An antibody Fv against a MerR family regulator

The Fv covers a largely helical surface of a MerR family transcriptional regulator from Leeuwenhoekiella, where acidic and basic side chains lie among hydrophobic ones. All structures and binding changes described here are computed rather than measured.

Target sequence: MSTTNYIPVHELCAQYRIEQTFITELHEKGVLEVIRVEQSLCLPHESIATFEKIMRIHAELDINIEGIDVILNLLDKIEDLNKQLIKTQNRLRIYE

Starting Fv: VH: QVQLQQSGPRLVRPSQTLSLTCAISGDSISNGGVRWSWIRQSPSRGLEWLGRTSFISKWKNDYAVSVKSRITVNPDTSRNQFTLQLNSVTPEDTALYYCARAKLILLLLFAFVIDYWGQGTLVTVSS VL: QSALTQPASVSGSPGQSITISCTGTSSDVGLSSDVNWYQQHPDKAPKVLLYEVSHRFSGVSSRFSGSKSGNTASLTISGLQAEDQADYHCSSFKYPEVYVFGGGTKLTVL

Structure prediction before any mutation:
């Protein structure tokens, strides 16, 4: 295994001491993108940051997958609202 | 301001139990945004995290694999303190012991930082 | 015996820049964005300099910066001053052991 674009799910599960069913459930619920590369389940390299965040929420806060999904969606909404606020503030400066 | 004050014996005989106490002022041991840790330092191993206690909805303890069979960290909410017990000590457990607070910084990555340390207690394990 | 590898010592002259490395594995430094750096003067407890690889803790000089490439994190101190002479420790957050530390690096300011 030599690709730098993907990390095999089996390696992640071994390193973090979690069951592969946890990862597949995250994928099934749309929380984490997992793909199949040459018969192996893999995590795309660009998804590492999201996986780290999921693991911290899960292990440090004792939050299940459904709660993780809600938290990630709320964080996305906060970011969107912040972008909208900045855009609105910039438009108001035009009229000052 | 948060302060961590350590106490406990400085000399322990081999095979006995090392016990240390960390009293907290300026914060609550039940603060869910932090983790209360014990860390030791020796010339041969440097800094070594031993374990922690934390409260979210219930008390949870996490221990380093190297000491997991011998360690207990106990919170005491009435005295706002936490303790380290390390059983069956050997001279290899001689070290400078610190209690510490790890604060959860709520960023996109949920980082932890150890922002307060106790004064340190040098514990010697010797016959 | 430390899980993360740091050089035992580094030295530099006042005004120069130096870099201290912290090398681990994919499971600790490589995958983790929670790499921290601590400064420790003699007979004192460590204090945090950087967290999340490159974020300076409150009150830390901009002379301290951090980066990560592969399984190696780096602390860079620019404009060395005599007060920078200390031990420097890296750490990484790693489940299930929680924290792993480097062996420490003694910085000597010549």
């Amino acid at each position: 295994m030599s690709t730098t674009n993907y990390i095999p799910v089996h390696e992640l599960c071994a390193q973090y001491r979690i069951e592969q069913t946890f990862i597949t459930e995250l994928h099934e619920k749309g929380v984490l993108e997992v793909i199949r590369v040459e018969q192996s389940l893999c995590l795309p390299h660009e998804s590492i940051a999201t996986f780290e965040k999921i693991m911290r929420i899960h292990a440090e806060l004792d939050i299940n997958i459904e709660g993780i999904d809600v938290i990630l969606n709320l964080l996305d909404k906060i970011e969107d609202l912040n972008k909208q606020l900045i855009k609105t503030q910039n438009r108001l400066r035009i009229y000052e | 301001q948060v302060q961590l004050q350590q106490s406990g014996p400085r000399l322990v005989r081999p095979s006995q139990t090392l016990s240390l106490t960390c009293a907290i002022s300026g914060d609550s041991i039940s603060n869910g945004g932090v983790r209360w840790s014990w860390i030791r330092q020796s010339p041969s191993r440097g800094l070594e995290w031993l374990g922690r206690t934390s409260f979210i909805s219930k008390w949870k303890n996490d221990y380093a694999v190297s000491v997991k069979s011998r360690i207990t960290v106990n919170p005491d909410t009435s005295r706002n303190q936490f303790t380290l017990q390390l059983n069956s000590v050997t001279p290899e457990d001689t070290a400078l012991y610190y209690c510490a607070r790890a604060k959860l910084i709520l960023l996109l990555l949920f980082a932890f930082v150890i922002d307060y340390w106790g004064q340190g207690t040098l514990v010697t394990v010797s016959s | 015996q430390s899980a993360l590898t740091q050089p035992a010592s580094v030295s530099g002259s006042p005004g120069q820049s130096i870099t201290i490395s912290c090398t681990g594995t994919s499971s600790d430094v490589g995958l983790s964005s929670d790499v921290n750096w601590y400064q420790q003067h003699p007979d004192k407890a460590p204090k945090v300099l950087l967290y999340e690889v490159s974020h300076r803790f409150s009150g830390v000089s901009s002379r301290f910066s951090g980066s990560k490439s592969g399984n190696t994190a780096s602390l860079t101190i620019s404009g060395l001053q005599a007060e920078d002479q200390a031990d420097y420790h890296c750490s990484s957050f790693k489940y299930p052991e929680v924290y792993v530390f480097g062996g420490g690096t003694k910085l000597t300011v010549l």

Heavy- and light-chain residues carry the prefixes H: and L:, target residues carry none, and numbering is sequential along each chain. Each mutant is made from and compared with the baseline, the best design so far.

The first mutant is H:R52Y + L:S27T. H:Arg52 in CDR-H2 forms a salt bridge with Glu60, and L:Ser27 in CDR-L1 rests against Gln15. Scoring the pair suggests poorer binding. The mutant cannot be placed reliably on the target, but loss of the positive charge facing Glu60 is a plausible cause.

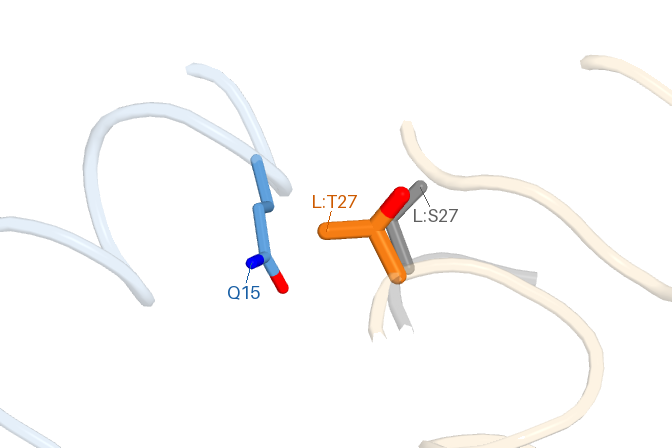
L:S27T near Gln15, overlaid on the baseline pose, with the old side chain gray, the new one orange and target residues blue. The close-ups each come from a single predicted structure, whose polar contacts are dashed; only those that persist from model to model count as bonds in the text.

H:R52H + L:L31M changes the same arginine and a CDR-L1 leucine that lies against Tyr16 and Ile48. This mutant shows reduced predicted binding. Its pose is uncertain, although histidine, shorter and mostly neutral, is unlikely to reproduce the salt bridge.

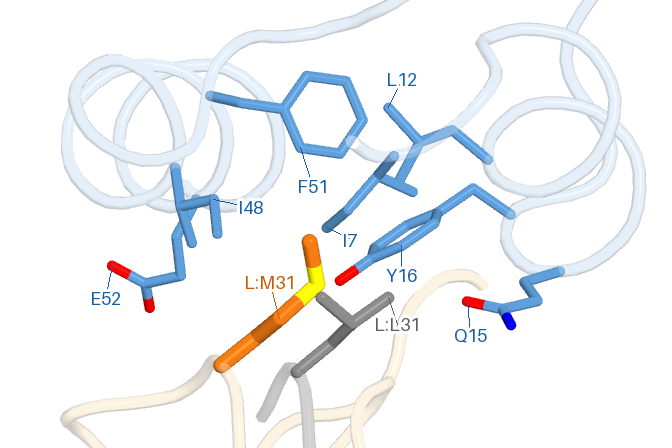
L:L31M among Ile7, Leu12, Gln15, Tyr16, Ile48, Phe51 and Glu52.

L:S33D + L:D34S moves an acid one place along CDR-L1. The backbone of L:Ser33 hydrogen-bonds to Glu52, and L:Asp34 forms a salt bridge with Arg56. According to the structural model, the swap leaves binding about the same, and the baseline stands. Both new residues only graze Arg56, suggesting that this salt bridge contributes little.

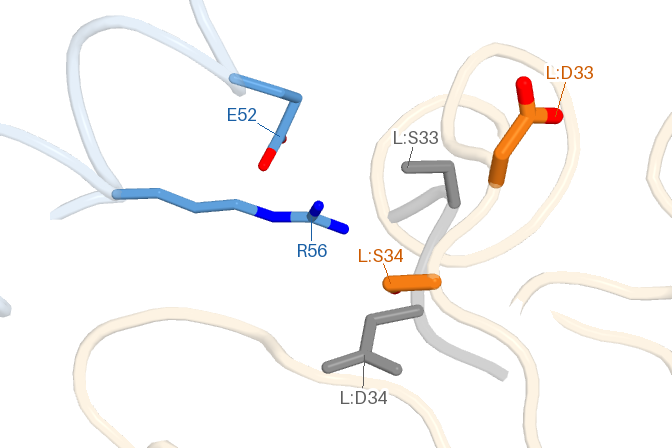
L:S33D + L:D34S beside Glu52 and Arg56.

H:R35A + H:F110W involves two heavy-chain loops. H:Arg35 in CDR-H1 holds Glu60 by a salt bridge and a hydrogen bond to its backbone, while H:Phe110 in CDR-H3 contacts Lys53, Arg56, Ile57 and Leu61. The mutant shows poorer computed binding. No dependable pose emerges; alanine can make neither bond to Glu60, but the larger ring may share the blame.

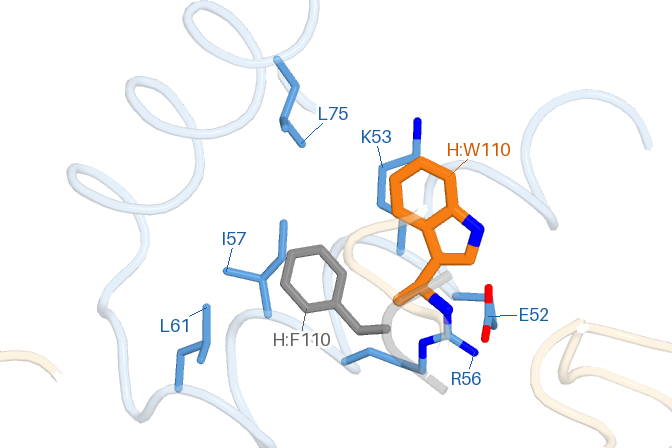
H:F110W among Glu52, Lys53, Arg56, Ile57, Leu61 and Leu75.

H:R35H + H:K60W replaces that arginine and a CDR-H2 lysine that hydrogen-bonds to the backbone of Ala59. The prediction reads as a probable loss in affinity. The new contacts are unresolved, but neither ring is likely to reach the oxygens that the long, flexible cations engage.

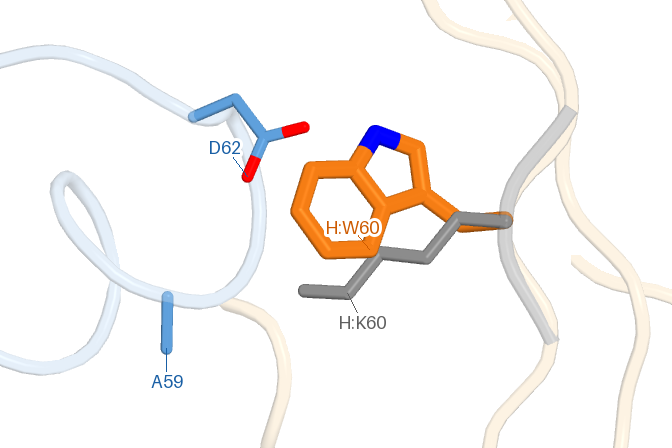
H:K60W near Ala59 and Asp62, overlaid on the baseline pose.

H:I56V trims one carbon from a CDR-H2 side chain that touches Leu61. Set against the baseline, the mutant is predicted to bind more tightly, and it becomes the new baseline. Valine still reaches Leu61, and H:Ser57 gains a hydrogen bond to Asp62, perhaps because the smaller side chain lets the loop settle differently.

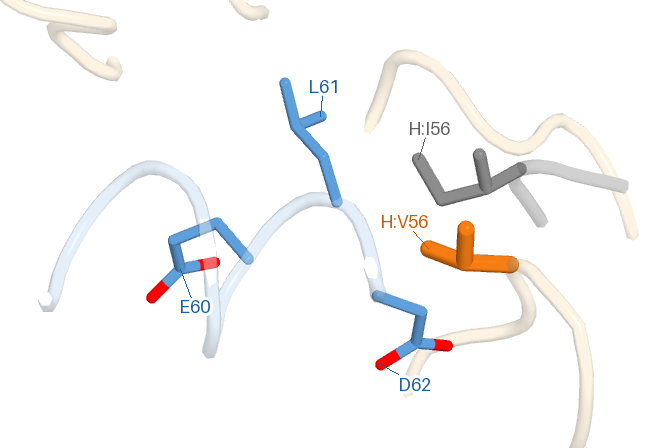
H:I56V beside Glu60, Leu61 and Asp62.

H:R35A + H:L108Y alters the CDR-H1 partner of Glu60 and a CDR-H3 leucine that brushes Lys53. Scoring suggests much poorer binding. Without a reliable pose the tyrosine is hard to judge, but the missing arginine is a recurring suspect.

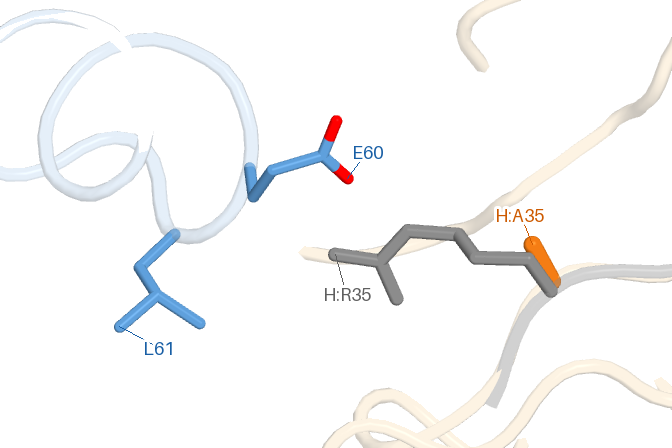
H:R35A near Glu60 and Leu61, overlaid on the baseline pose.

H:L108P + H:A111S changes the same leucine and a CDR-H3 alanine with no lasting target contact. The mutant shows improved predicted binding, and both substitutions are carried forward. The proline backbone hydrogen-bonds to Lys53, and the serine just reaches Arg56. H:Leu106 and H:Leu107 now meet Leu75, and Asp62 trades its hydrogen bond with H:Ser57 for a salt bridge with H:Lys58. H:Lys68 no longer sits near the like-charged Arg17, and L:Tyr95 leaves Tyr16. Proline may stiffen a favorable loop shape, though the serine's share is unknown.

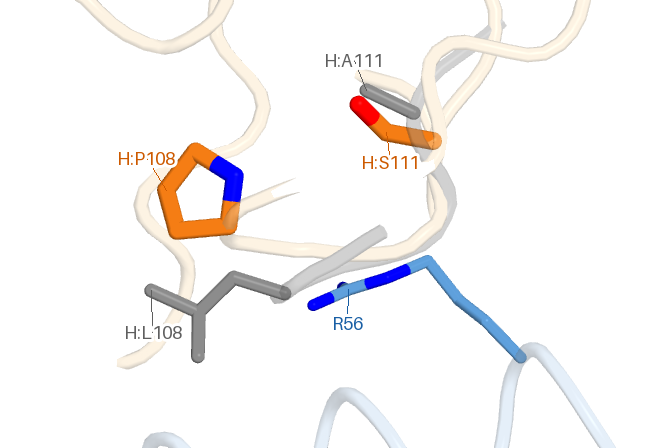
H:L108P + H:A111S near Arg56, with the previous binder overlaid on the new pose.

H:F110W + L:S27E enlarges the ring that now lies against Arg56, Ile57, Glu60 and Leu61, and replaces the serine beside Gln15 with an acid. In the structural model, binding decreases. Glutamate keeps the Gln15 contact, tryptophan exchanges Glu60 for Leu75, and CDR-L1 gains backbone hydrogen bonds to Glu52. However, H:Arg35 loses its bond to the Glu60 backbone, and L:Phe93 and L:Tyr95 leave Arg56, so the indole may be displacing its neighbors.

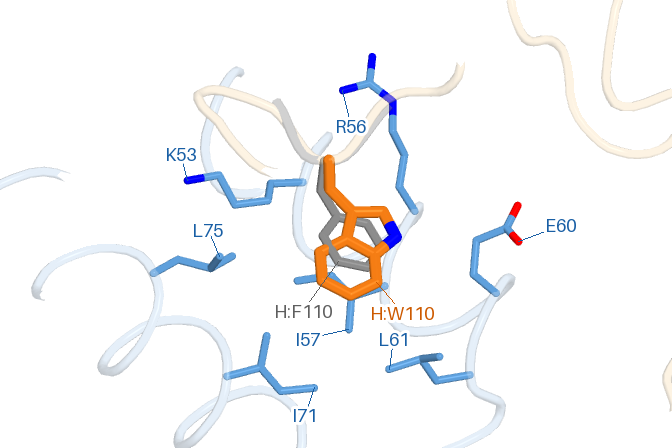
H:F110W among Lys53, Arg56, Ile57, Glu60, Leu61, Ile71 and Leu75.

L:F93Q puts an amide in place of a CDR-L3 ring that leans on Arg56. The mutant shows essentially unchanged modelled binding and is not kept. Glutamine hydrogen-bonds to Glu60, and the L:Ser32 backbone to Glu52, apparently balancing the lost packing.

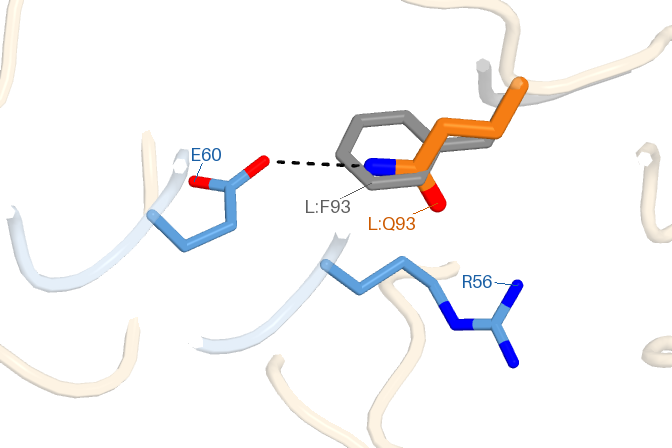
L:F93Q beside Arg56 and Glu60.

H:R35E + L:D34S reverses a charge paired with Glu60 and removes an aspartate that now only skims Arg56. The prediction points to a large loss in affinity. No pose is trustworthy, but repulsion between the new glutamate and Glu60 is a likely cause, especially as L:D34S is tolerated in the earlier swap.

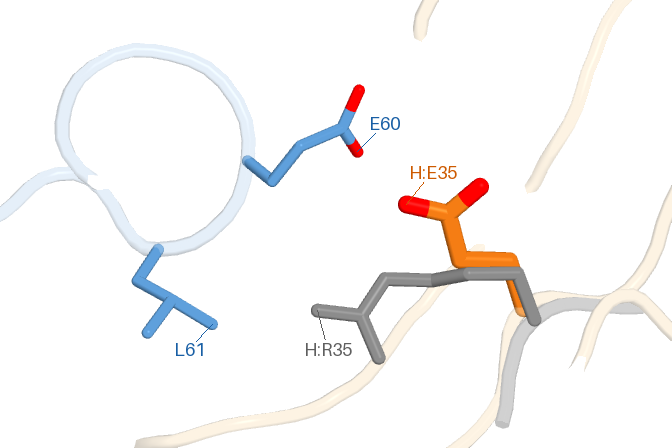
H:R35E beside Glu60 and Leu61.

H:V56H + L:Y95H introduces two histidines. The valine now lightly touches Glu60 and Leu61; the CDR-L3 tyrosine lies across Arg56, Ala59 and Glu60 and hydrogen-bonds to Glu60. Relative to the baseline, the mutant is expected to bind more weakly. H:His56 contacts Leu61, but L:His95 meets only Tyr16. The H:Lys58 salt bridge and the contact of L:Pro96 with Arg17 also disappear. Histidine probably lacks the tyrosine's reach, although either substitution could be responsible.

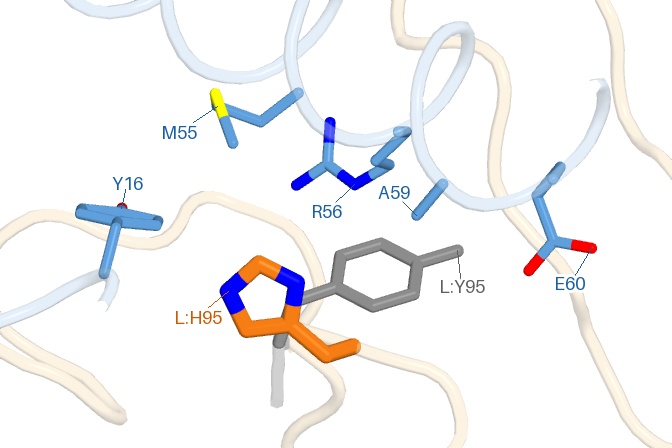
L:Y95H among Tyr16, Met55, Arg56, Ala59 and Glu60.

H:F110I puts a branched aliphatic side chain in place of the ring spanning Arg56, Ile57, Glu60 and Leu61. Scoring this substitution suggests poorer binding. Isoleucine retains Arg56 and Ile57, and its backbone hydrogen-bonds to Arg56, but it misses Glu60 and Leu61. The leucine contacts with Leu75 and the H:Lys58 salt bridge also go, while H:Ser57 regains Asp62 and L:Tyr95 regains Tyr16. Shape appears to matter here beyond hydrophobicity.

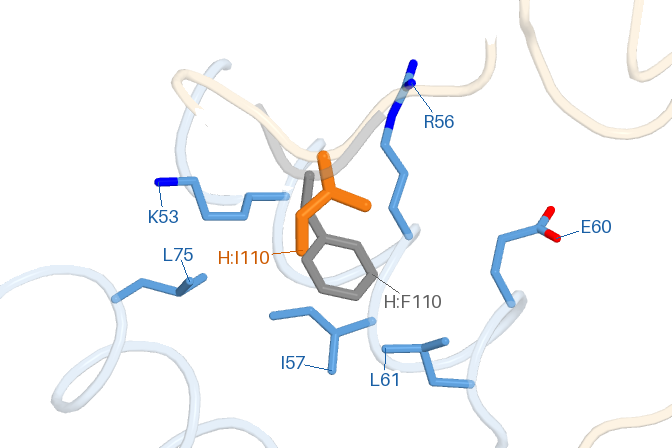
H:F110I among Lys53, Arg56, Ile57, Glu60, Leu61 and Leu75.

H:V34A + L:F93Q shortens a CDR-H1 valine with no persistent target contact and again replaces the ring on Arg56. The mutant shows about the same predicted binding, so the baseline remains. Alanine stays clear of the target, and the hydrogen bonds seen with L:F93Q alone recur. The H:Lys58 salt bridge is lost, which suggests that it is dispensable.

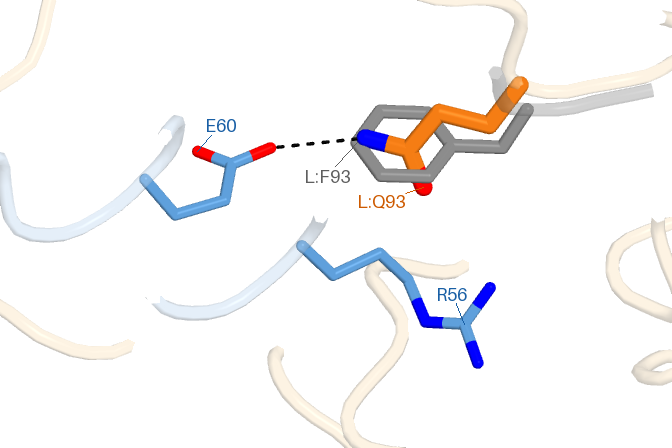
L:F93Q with Arg56 and Glu60.

H:L109G + L:D34A shrinks two residues near Arg56: a CDR-H3 leucine that bonds to it through the main chain, and the aspartate that grazes it. According to the model, binding increases, and the mutant becomes the baseline. Glycine keeps the backbone bond, and alanine remains a marginal contact. H:Ser111 now sits against Arg56, and L:Ser33 bonds to Glu52 through both backbone and side chain. Removing bulk may let the two loops fit more closely.

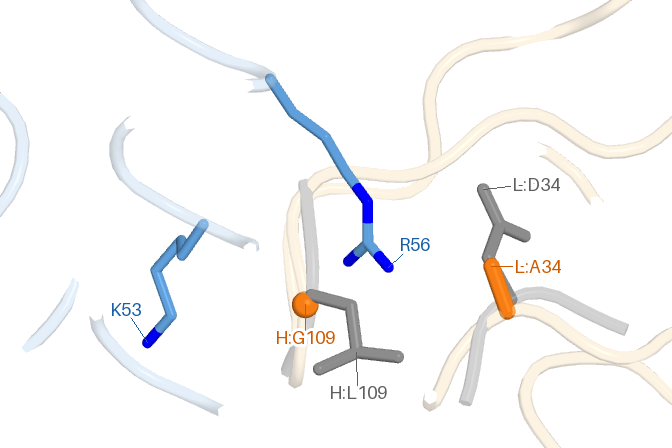
H:L109G + L:D34A beside Lys53 and Arg56.

H:F110I is tried on this baseline too, where the ring contacts Arg56, Ile57 and Leu61. The mutant shows much poorer computed binding. Isoleucine exchanges Leu61 for Leu75 and makes its own backbone bond to Arg56, but the backbone bonds of H:Pro108 and H:Gly109 and the packing of H:Ser111 are lost. New contacts from H:Ser57 to Asp62 and L:Phe93 to Glu60 evidently fail to compensate. The phenyl ring may help position the whole loop.

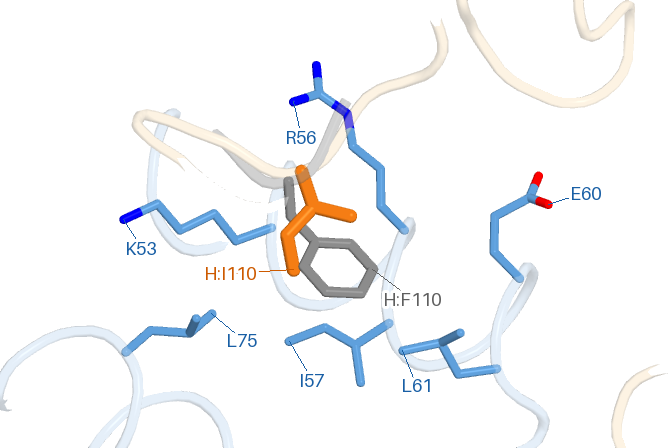
H:F110I with Lys53, Arg56, Ile57, Glu60, Leu61 and Leu75.

The best design overall carries H:I56V + H:L108P + H:L109G + H:A111S + L:D34A. It is predicted to bind far better than the starting Fv, and its interface is modelled with confidence.

Final Fv: VH: QVQLQQSGPRLVRPSQTLSLTCAISGDSISNGGVRWSWIRQSPSRGLEWLGRTSFVSKWKNDYAVSVKSRITVNPDTSRNQFTLQLNSVTPEDTALYYCARAKLILLPGFSFVIDYWGQGTLVTVSS VL: QSALTQPASVSGSPGQSITISCTGTSSDVGLSSAVNWYQQHPDKAPKVLLYEVSHRFSGVSSRFSGSKSGNTASLTISGLQAEDQADYHCSSFKYPEVYVFGGGTKLTVL

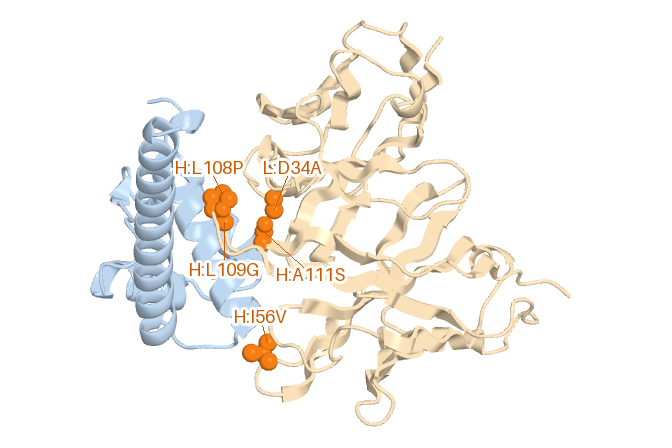
The final complex, with the target pale blue, the binder pale orange and side chains that differ from the start as orange spheres.

On this target, the predictions favor a binder organized around the helical stretch from Lys53 to Leu61. Glu60 is best met by arginines at H:35 and H:52 and a tyrosine at L:95, although each is tested only alongside another substitution. Phenylalanine at H:110 suits the patch formed by Arg56, Ile57 and Leu61, and valine at H:56 is preferred to isoleucine beside Leu61.

Around this core, the favored residues are compact: proline at H:108 with serine at H:111, and glycine at H:109 with alanine at L:34. In that setting the CDR-H3 backbone bonds to Lys53 and Arg56, H:Leu106 and H:Leu107 cover Leu75, and L:Ser33 engages Glu52. Arg56 appears to need no acidic partner, and L:93 accepts phenylalanine or glutamine. The predictions argue against removing the positive charges near Glu60, placing an acid at H:35, or giving H:110 a branched or bulkier side chain.